A binder for this site on the DUF503 domain-containing protein from Planctomycetota has a mixed surface to satisfy. A helix presents a leucine beside two positive charges, while nearby loops offer an aspartate, exposed methionines and small hydroxyl groups. The binder, an antibody Fv, must cover the nonpolar groups without stranding the polar ones.

Target sequence: MVIGVLQVELVVDGSTSLKDKRRVVKSLKDRLHREHQVSVAEVGMQDSMTTAVLGIVMAASDVKYAQGAMDKLVDKIMAGRGYYVQDHNLELLTGQ

Starting Fv: VH: QVQLLESGAVLARPGTSVKISCKASGFTFTNYQMHWVKQRPGQGLEWIGGNEIRNGLIMYDPKFQGRVTITADTSTSTVFMELSSLRSEDTAVYYCARRSKLSFAYWGQGTLVTVSS VL: DIQMTQSPSSLSASVGDRVTITCKASQDVDNILSWYQQKPEKAPKSLIYYADSLEDGVPSRFSGSGSGTDYTLTISSLQPEDFATYYCLQILDPPFTFGGGTKVEIK

Here is the predicted structure of the unmutated complex.
């Protein structure tokens, strides 16, 4: 079993409230859930007016497939509008 | 452990300024927001403004805009609030608070500012 | 601006009573609402964050509920040490606003 783990630090440009930030982050989370087989949660910086940290995971049986799927996910997130990615970290966890 | 230690009580005259401080310890100062809250004697709590230290964002309640200046010194982990053109209604306790967990989770002990002629 | 209307402004109750305090927001605050207890001459103490999450060390007789614009703090069995003033706060959108407070007195 392979678990893909991606952590992304997003900065929402022009955000001056949690309301502004949460609208953009929710839109991204909804799109990721619609287009990918992943679990997405805000895992840090919840109080920040501008910055969000998302944790994204997927399960797969094959490392090559997991790597490819996670690479496409990163590309999708990097291409999104309304924010920019300040940092990200991708890991593949193998049980065996 | 998280501690917020505010500066001592102040007696001030109308029309002058006061600058109070809140020294933070027990956490990585730049990772949090620091906020100021006013409480007049026998009255409720009123938000003044805040500072998201990491990105330099400073916010003020419009009621205080132009009379309040919030600053921070990261080298000493200290936030400051300066209130100018003091009036009698500025007599209050001023709290600093750290925002975390979508709340004001930690509070200073309060600084009493007394404005009298 | 988001207005927070807290009720009642004061109440008297007996030890063991169930106490309910409400806050109504003028706009949806998306559960970014917290509850505070303040005793005389002391700083406020955080009780509840994110509408219904209990702060560490807060007795389980305290609970928060609600969503949207309507939020409630409940003390299931009032104790003598619960004599205090209680405030709600929204921090979704500046200016951040407190409710007017509820003074709870023990008979």
């Amino acid at each position: 079993m392979v678990i893909g783990v991606l952590q992304v630090e997003l900065v929402v440009d022009g955000s001056t409230s949690l309301k502004d930030k949460r609208r953009v982050v929710k839109s991204l989370k909804d799109r990721l859930h619609r287009e990918h087989q992943v679990s997405v949660a805000e895992v840090g910086m919840q109080d920040s007016m501008t910055t969000a940290v998302l944790g994204i995971v997927m399960a797969a049986s094959d490392v090559k497939y997991a790597q490819g799927a996670m690479d496409k996910l990163v590309d999708k997130i990097m291409a999104g509008r309304g924010y920019y990615v300040q940092d990200h970290n991708l890991e593949l966890l193998t049980g065996q | 452990q998280v501690q917020l230690l505010e500066s001592g009580a102040v007696l001030a005259r109308p029309g002058t300024s006061v600058k109070i401080s809140c020294k933070a310890s027990g956490f990585t100062f730049t990772n949090y927001q620091m906020h100021w809250v006013k409480q007049r004697p026998g009255q409720g709590l009123e938000w003044i403004g805040g500072n998201e230290i990491r990105n330099g964002l400073i916010m003020y309640d419009p009621k205080f805009q132009g009379r309040v200046t919030i600053t921070a010194d990261t080298s000493t982990s200290t936030v400051f609030m300066e209130l100018s053109s003091l009036r009698s209604e500025d007599t209050a306790v001023y709290y600093c608070a750290r925002r975390s967990k979508l709340s004001f989770a930690y509070w200073g002990q309060g600084t009493l500012v007394t404005v009298s002629s | 601006d988001i207005q927070m209307t807290q009720s009642p402004s004061s109440l008297s109750a007996s030890v063991g009573d169930r106490v309910t305090i409400t806050c109504k927001a003028s706009q949806d605050v998306d559960n970014i609402l917290s509850w505070y207890q303040q005793k005389p001459e002391k700083a406020p103490k955080s009780l509840i964050y994110y509408a219904d999450s209990l702060e560490d060390g807060v007795p389980s007789r305290f609970s928060g509920s609600g969503s949207g614009t309507d939020y409630t703090l409940t003390i299931s069995s009032l104790q003598p040490e619960d004599f205090a003033t209680y405030y709600c706060l929204q921090i979704l959108d500046p200016p951040f606003t407190f409710g007017g407070g509820t003074k709870v007195e023990i008979k």

Nothing here is measured in a laboratory: structures and outcomes alike are computed. Numbering is sequential along each chain. Antibody residues are labelled heavy-chain or light-chain, and all others belong to the target. Each step is compared with the template, the best design up to that point.

Step 1 is light-chain L92Y, in CDR-L3. The leucine rests against the target's Leu18 and Lys19 and makes backbone hydrogen bonds with both. The mutation is predicted to improve binding and enters the template. Tyrosine keeps these contacts, while light-chain Asp30 gains a backbone hydrogen bond to Arg22 and light-chain Ile32 reaches Leu18. The ring may seat the light chain more snugly on the helix.

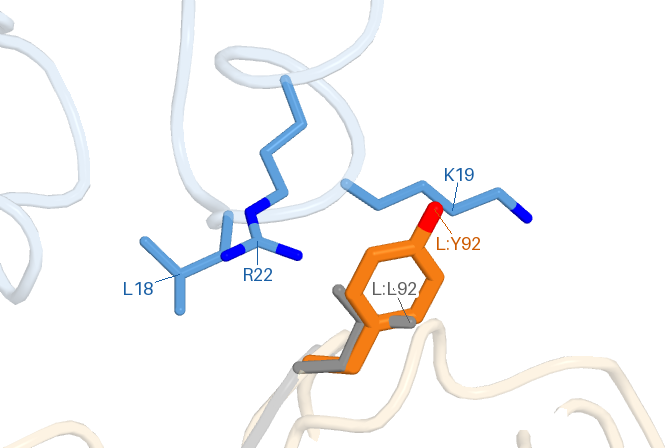
Light-chain L92Y beside Leu18, Lys19 and Arg22, with the old side chain gray, the new one orange and target residues blue. The close-ups each come from a single predicted structure, whose polar contacts are dashed; some don't hold up in repeat predictions, and the text doesn't count them.

Step 2, heavy-chain E52N, replaces a CDR-H2 glutamate that lies against Ser48 and hydrogen bonds to it and to the Met49 backbone. Predicted binding is greatly reduced, and no reliable pose emerges. Asparagine, shorter and neutral, probably cannot make both bonds.

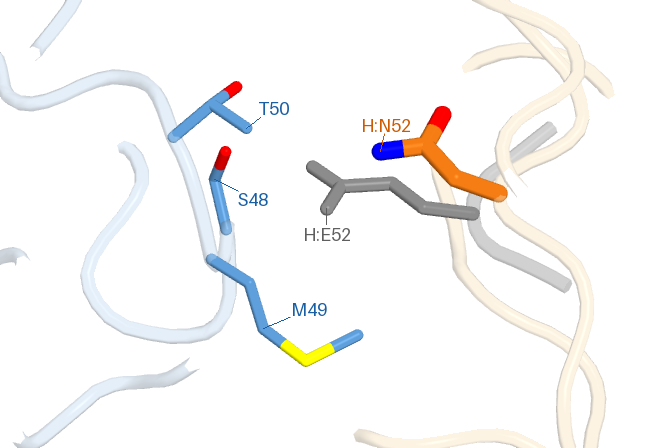
Heavy-chain E52N laid onto the template's pose, near Ser48, Met49 and Thr50.

In step 3, light-chain Y92R exchanges the ring on Leu18 and Lys19 for a positive charge. This variant is expected to be a much weaker binder, and its placement is uncertain. Repulsion from Lys19 and Arg22 is a plausible cause.

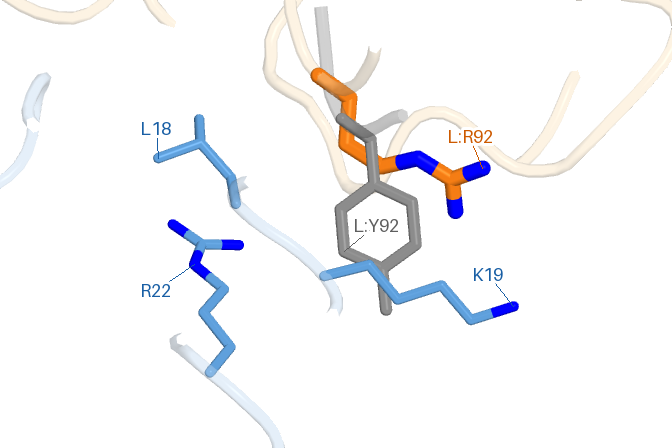
Light-chain Y92R with Leu18, Lys19 and Arg22.

Step 4 is light-chain D30G, in CDR-L1, where the aspartate holds Arg22 by a salt bridge and a backbone hydrogen bond. The mutation is expected to hurt. The backbone bond survives, and light-chain Tyr92 and Phe96 now touch Arg22 and Met49, respectively, but this apparently cannot repay the lost charge pair.

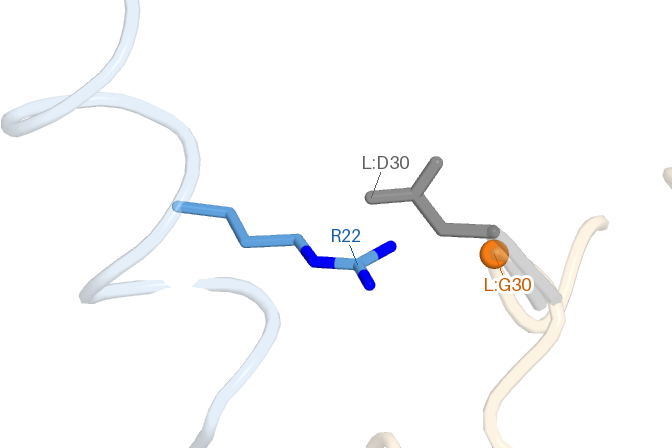
Light-chain D30G next to Arg22.

Step 5 combines heavy-chain S100R + light-chain Y50D. The serine only grazes Asp47, and the tyrosine only grazes Arg22. The pair is predicted to destabilize the complex severely, leaving no dependable pose. Although each new charge is opposite to its target neighbor, either side chain could fit poorly, and their effects cannot be separated.

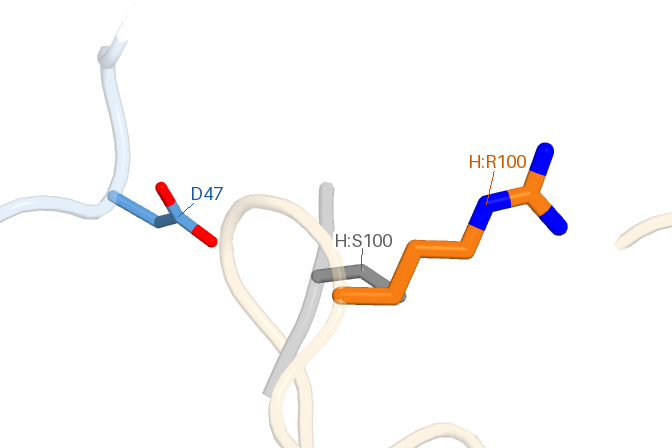
Heavy-chain S100R near Asp47.

Step 6 tests heavy-chain L57P + light-chain I32F. The leucine covers Thr16 and Met49, and the isoleucine lies against Leu18 and Arg22. Together the mutations are predicted to impair binding sharply, and the Fv cannot be placed with confidence. Proline may distort CDR-H2, phenylalanine may crowd the helix, or both.

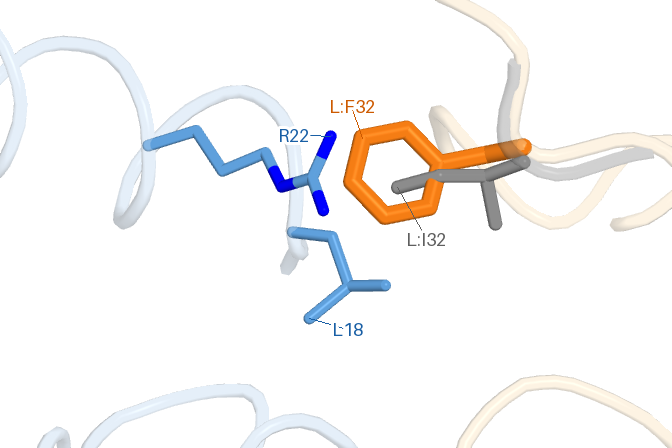
Light-chain I32F laid onto the template's pose, beside Leu18 and Arg22.

Step 7, heavy-chain E52R, reverses the charge of the residue bonded to Ser48 and the Met49 backbone. A far weaker binder is expected, with no well-defined pose. Arginine donates hydrogen bonds where glutamate accepts them, so it probably cannot serve the same partners.

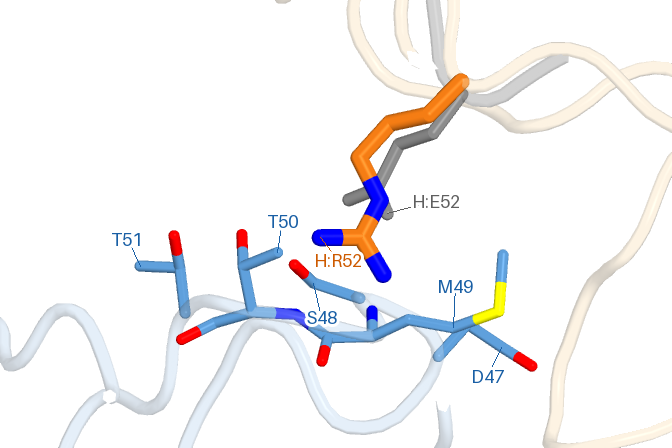
Heavy-chain E52R laid onto the template's pose, with target residues Asp47 through Thr51.

Step 8 is heavy-chain I58T, at a CDR-H2 position with no lasting target contact. Predicted binding is reduced. Threonine makes no steady contact either, but three heavy-chain neighbors lose theirs: Arg54 with Met45, Asn55 with Thr50, and Leu57 with Thr16. The isoleucine seems to support the loop's shape.

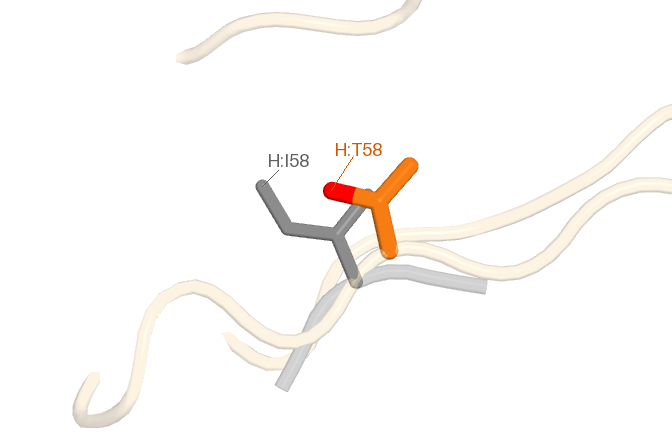
Heavy-chain I58T, with no target residue close enough to be drawn.

Step 9 joins heavy-chain E52N + light-chain P94G, replacing the glutamate at Ser48 and Met49 and a proline that rests on Ser17. The combination is expected to hurt badly, and it yields no trustworthy pose. Heavy-chain E52N has this effect alone, so the glycine's contribution remains unknown.

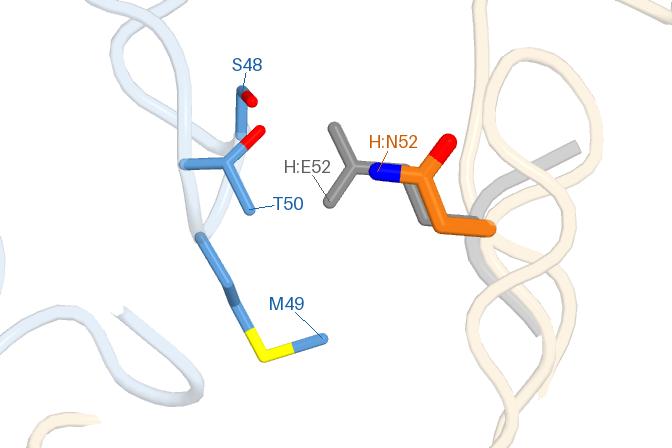
Heavy-chain E52N laid onto the template's pose, facing Ser48, Met49 and Thr50.

Step 10, light-chain Y92M, puts a flexible chain in place of the ring on Leu18 and Lys19. Predicted binding is much reduced. Yet methionine keeps the packing and both backbone bonds, and heavy-chain Arg99 and light-chain Phe96 gain contact with Met49. The contacts do not explain the loss, though the ring's breadth and rigidity may matter.

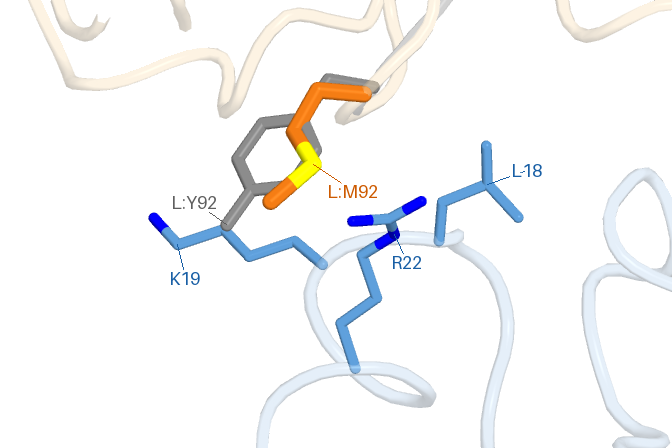
Light-chain Y92M against Leu18, Lys19 and Arg22.

In step 11, light-chain I32W enlarges the side chain touching Leu18 and Arg22. It is predicted to destabilize the complex greatly, and no credible pose is found. The indole is probably too bulky, which would also fit the result with phenylalanine in step 6.

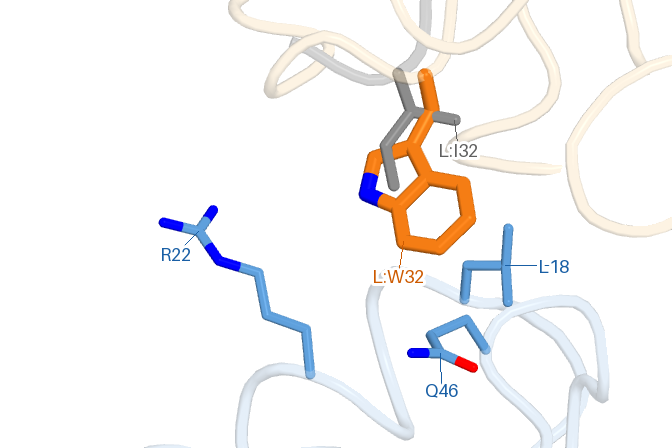
Light-chain I32W with Leu18, Arg22 and Gln46.

Step 12 is light-chain D93F. The aspartate hydrogen bonds to Ser17 and lies along Lys19. The variant is expected to be a weaker binder. Phenylalanine touches both residues but forfeits the hydrogen bond and the negative charge, which suggests that this spot prefers a polar partner.

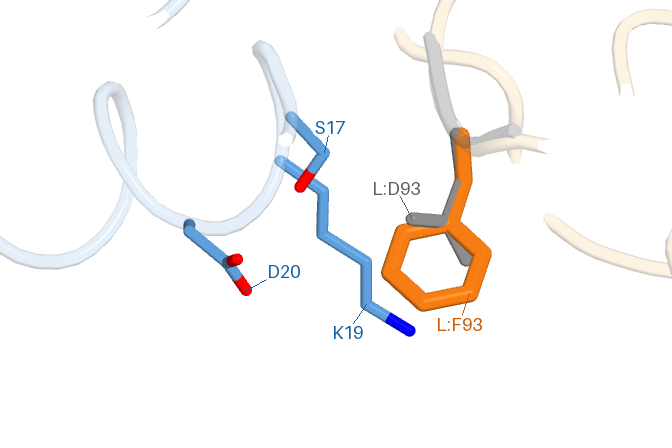
Light-chain D93F among Ser17, Lys19 and Asp20.

Step 13 pairs heavy-chain Q33I + light-chain I32L. The CDR-H1 glutamine hydrogen bonds to the Asp47 backbone, and the isoleucine contacts Leu18 and Arg22. The pair is predicted to stabilize the complex, and both mutations join the template. Heavy-chain Ile33 packs against Asp47 and Met49, while heavy-chain Arg99 now bonds to the Asp47 backbone. Light-chain Leu32 keeps its predecessor's partners, and light-chain Tyr50 gains a hydrogen bond to Arg22. Leu18 loses heavy-chain Arg99 and light-chain Tyr92, backbone bond included, but gains light-chain Ile91. Better cover for Met49 and repacking at the helix may both contribute; neither mutation can be credited alone.

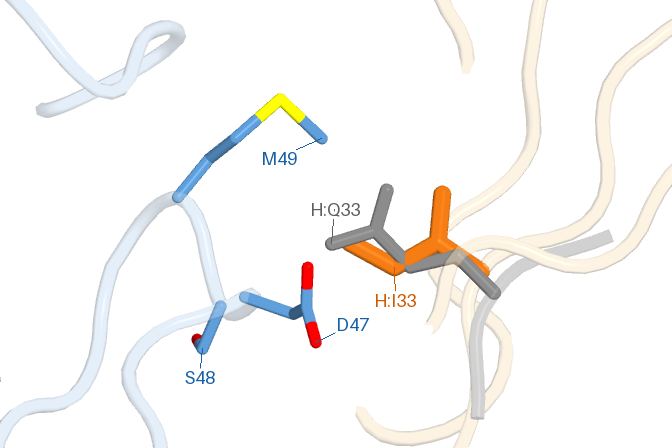
Heavy-chain Q33I beside Asp47, Ser48 and Met49.

Step 14, heavy-chain E52I, offers a nonpolar side chain where glutamate bonds to Ser48 and the Met49 backbone. This is predicted to impair binding severely, and the pose becomes unreliable. Isoleucine's side chain cannot hydrogen bond, and all three replacements point to a need for glutamate's reach and accepting oxygens.

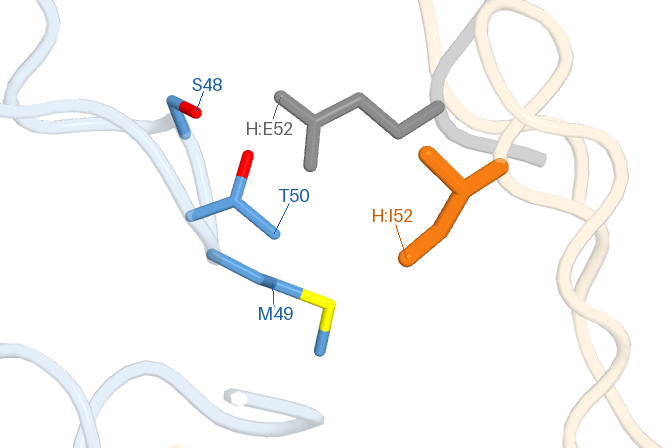
Heavy-chain E52I near Ser48, Met49 and Thr50.

Step 15 is heavy-chain K101N, at a CDR-H3 residue whose backbone bonds to Asp47. Predicted binding is essentially unchanged, and the template keeps lysine. Asparagine makes the same bond, so the side chain probably matters little.

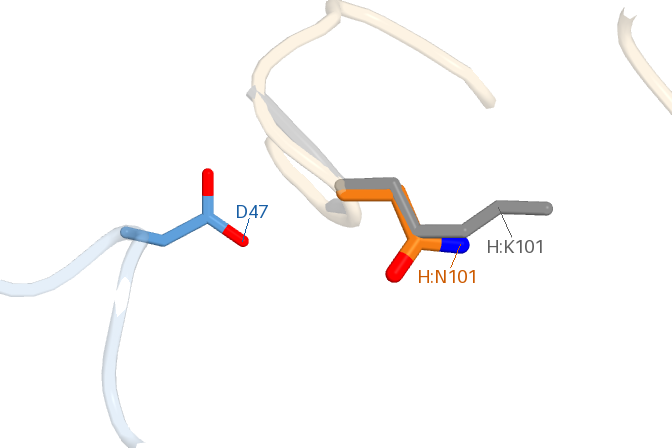
Heavy-chain K101N next to Asp47.

Step 16, light-chain F96L, trims a CDR-L3 ring that just brushes Met49. The mutation is expected to help and is carried forward. Leucine has no steady contact with the target, so direct interactions do not account for the gain. A smaller residue may let the surrounding loops settle better.

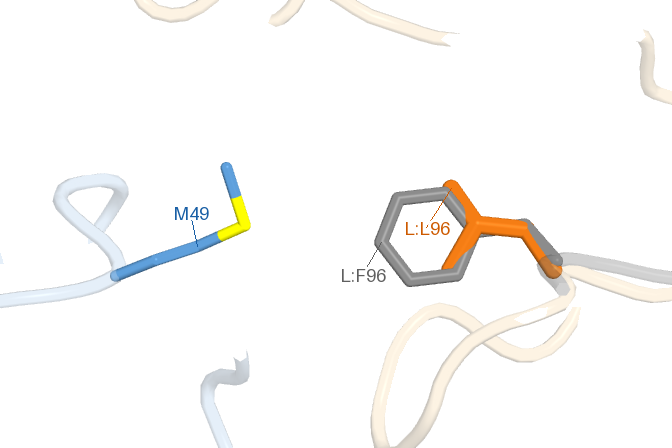
Light-chain F96L near Met49.

Step 17 is heavy-chain S100G + K101N. The serine skims Asp47, and the lysine bonds to it through the backbone. Predicted binding is about the same, so the template stands. Both contacts persist, although light-chain Asp93 loses a salt bridge with Lys19. Neither original side chain appears essential.

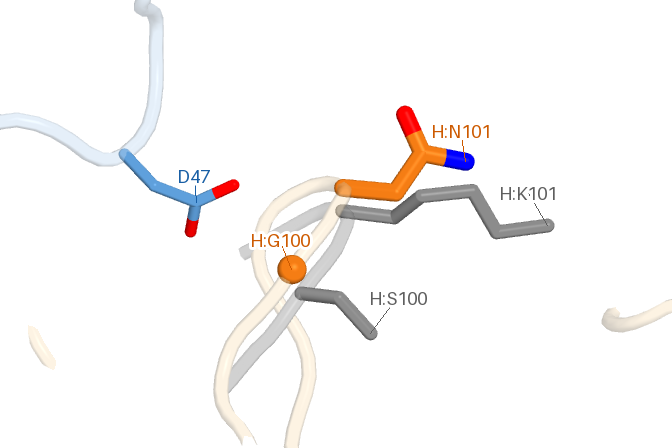
Heavy-chain S100G + K101N alongside Asp47.

The best design is the template from step 16, carrying heavy-chain Q33I and light-chain I32L + L92Y + F96L. Its modelled interface is confident, and it is expected to be a much stronger binder than the starting Fv.

Final Fv: VH: QVQLLESGAVLARPGTSVKISCKASGFTFTNYIMHWVKQRPGQGLEWIGGNEIRNGLIMYDPKFQGRVTITADTSTSTVFMELSSLRSEDTAVYYCARRSKLSFAYWGQGTLVTVSS VL: DIQMTQSPSSLSASVGDRVTITCKASQDVDNLLSWYQQKPEKAPKSLIYYADSLEDGVPSRFSGSGSGTDYTLTISSLQPEDFATYYCLQIYDPPLTFGGGTKVEIK

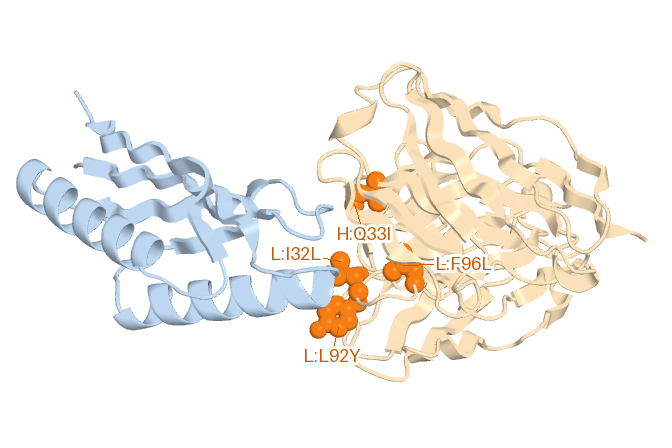
The whole final complex, with the target pale blue, the binder pale orange and side chains that differ from the start as orange spheres.

On the target's Gln46 to Thr50 loop, the predictions favor precise polar contacts surrounded by nonpolar cover. Heavy-chain Glu52 bonds to Ser48 and the Met49 backbone, heavy-chain Asn55 bonds to Thr50, and heavy-chain Arg99 pairs with Asp47, which the backbone of heavy-chain 101 and 102 also holds. Heavy-chain Ile33, Leu57 and Met59 shelter Met49, with heavy-chain Ile58 apparently bracing CDR-H2.

At the helix, the predictions favor light-chain aspartates at 30 and 93 for Arg22 and Lys19, tyrosine at light-chain 92, and a medium-sized aliphatic residue at light-chain 32. Leucine is preferred to phenylalanine at light-chain 96, and heavy-chain 101 takes lysine or asparagine equally well. The changes to avoid are replacing heavy-chain Glu52, removing either light-chain aspartate, putting a large ring at light-chain 32, and trading light-chain Tyr92 for arginine or methionine.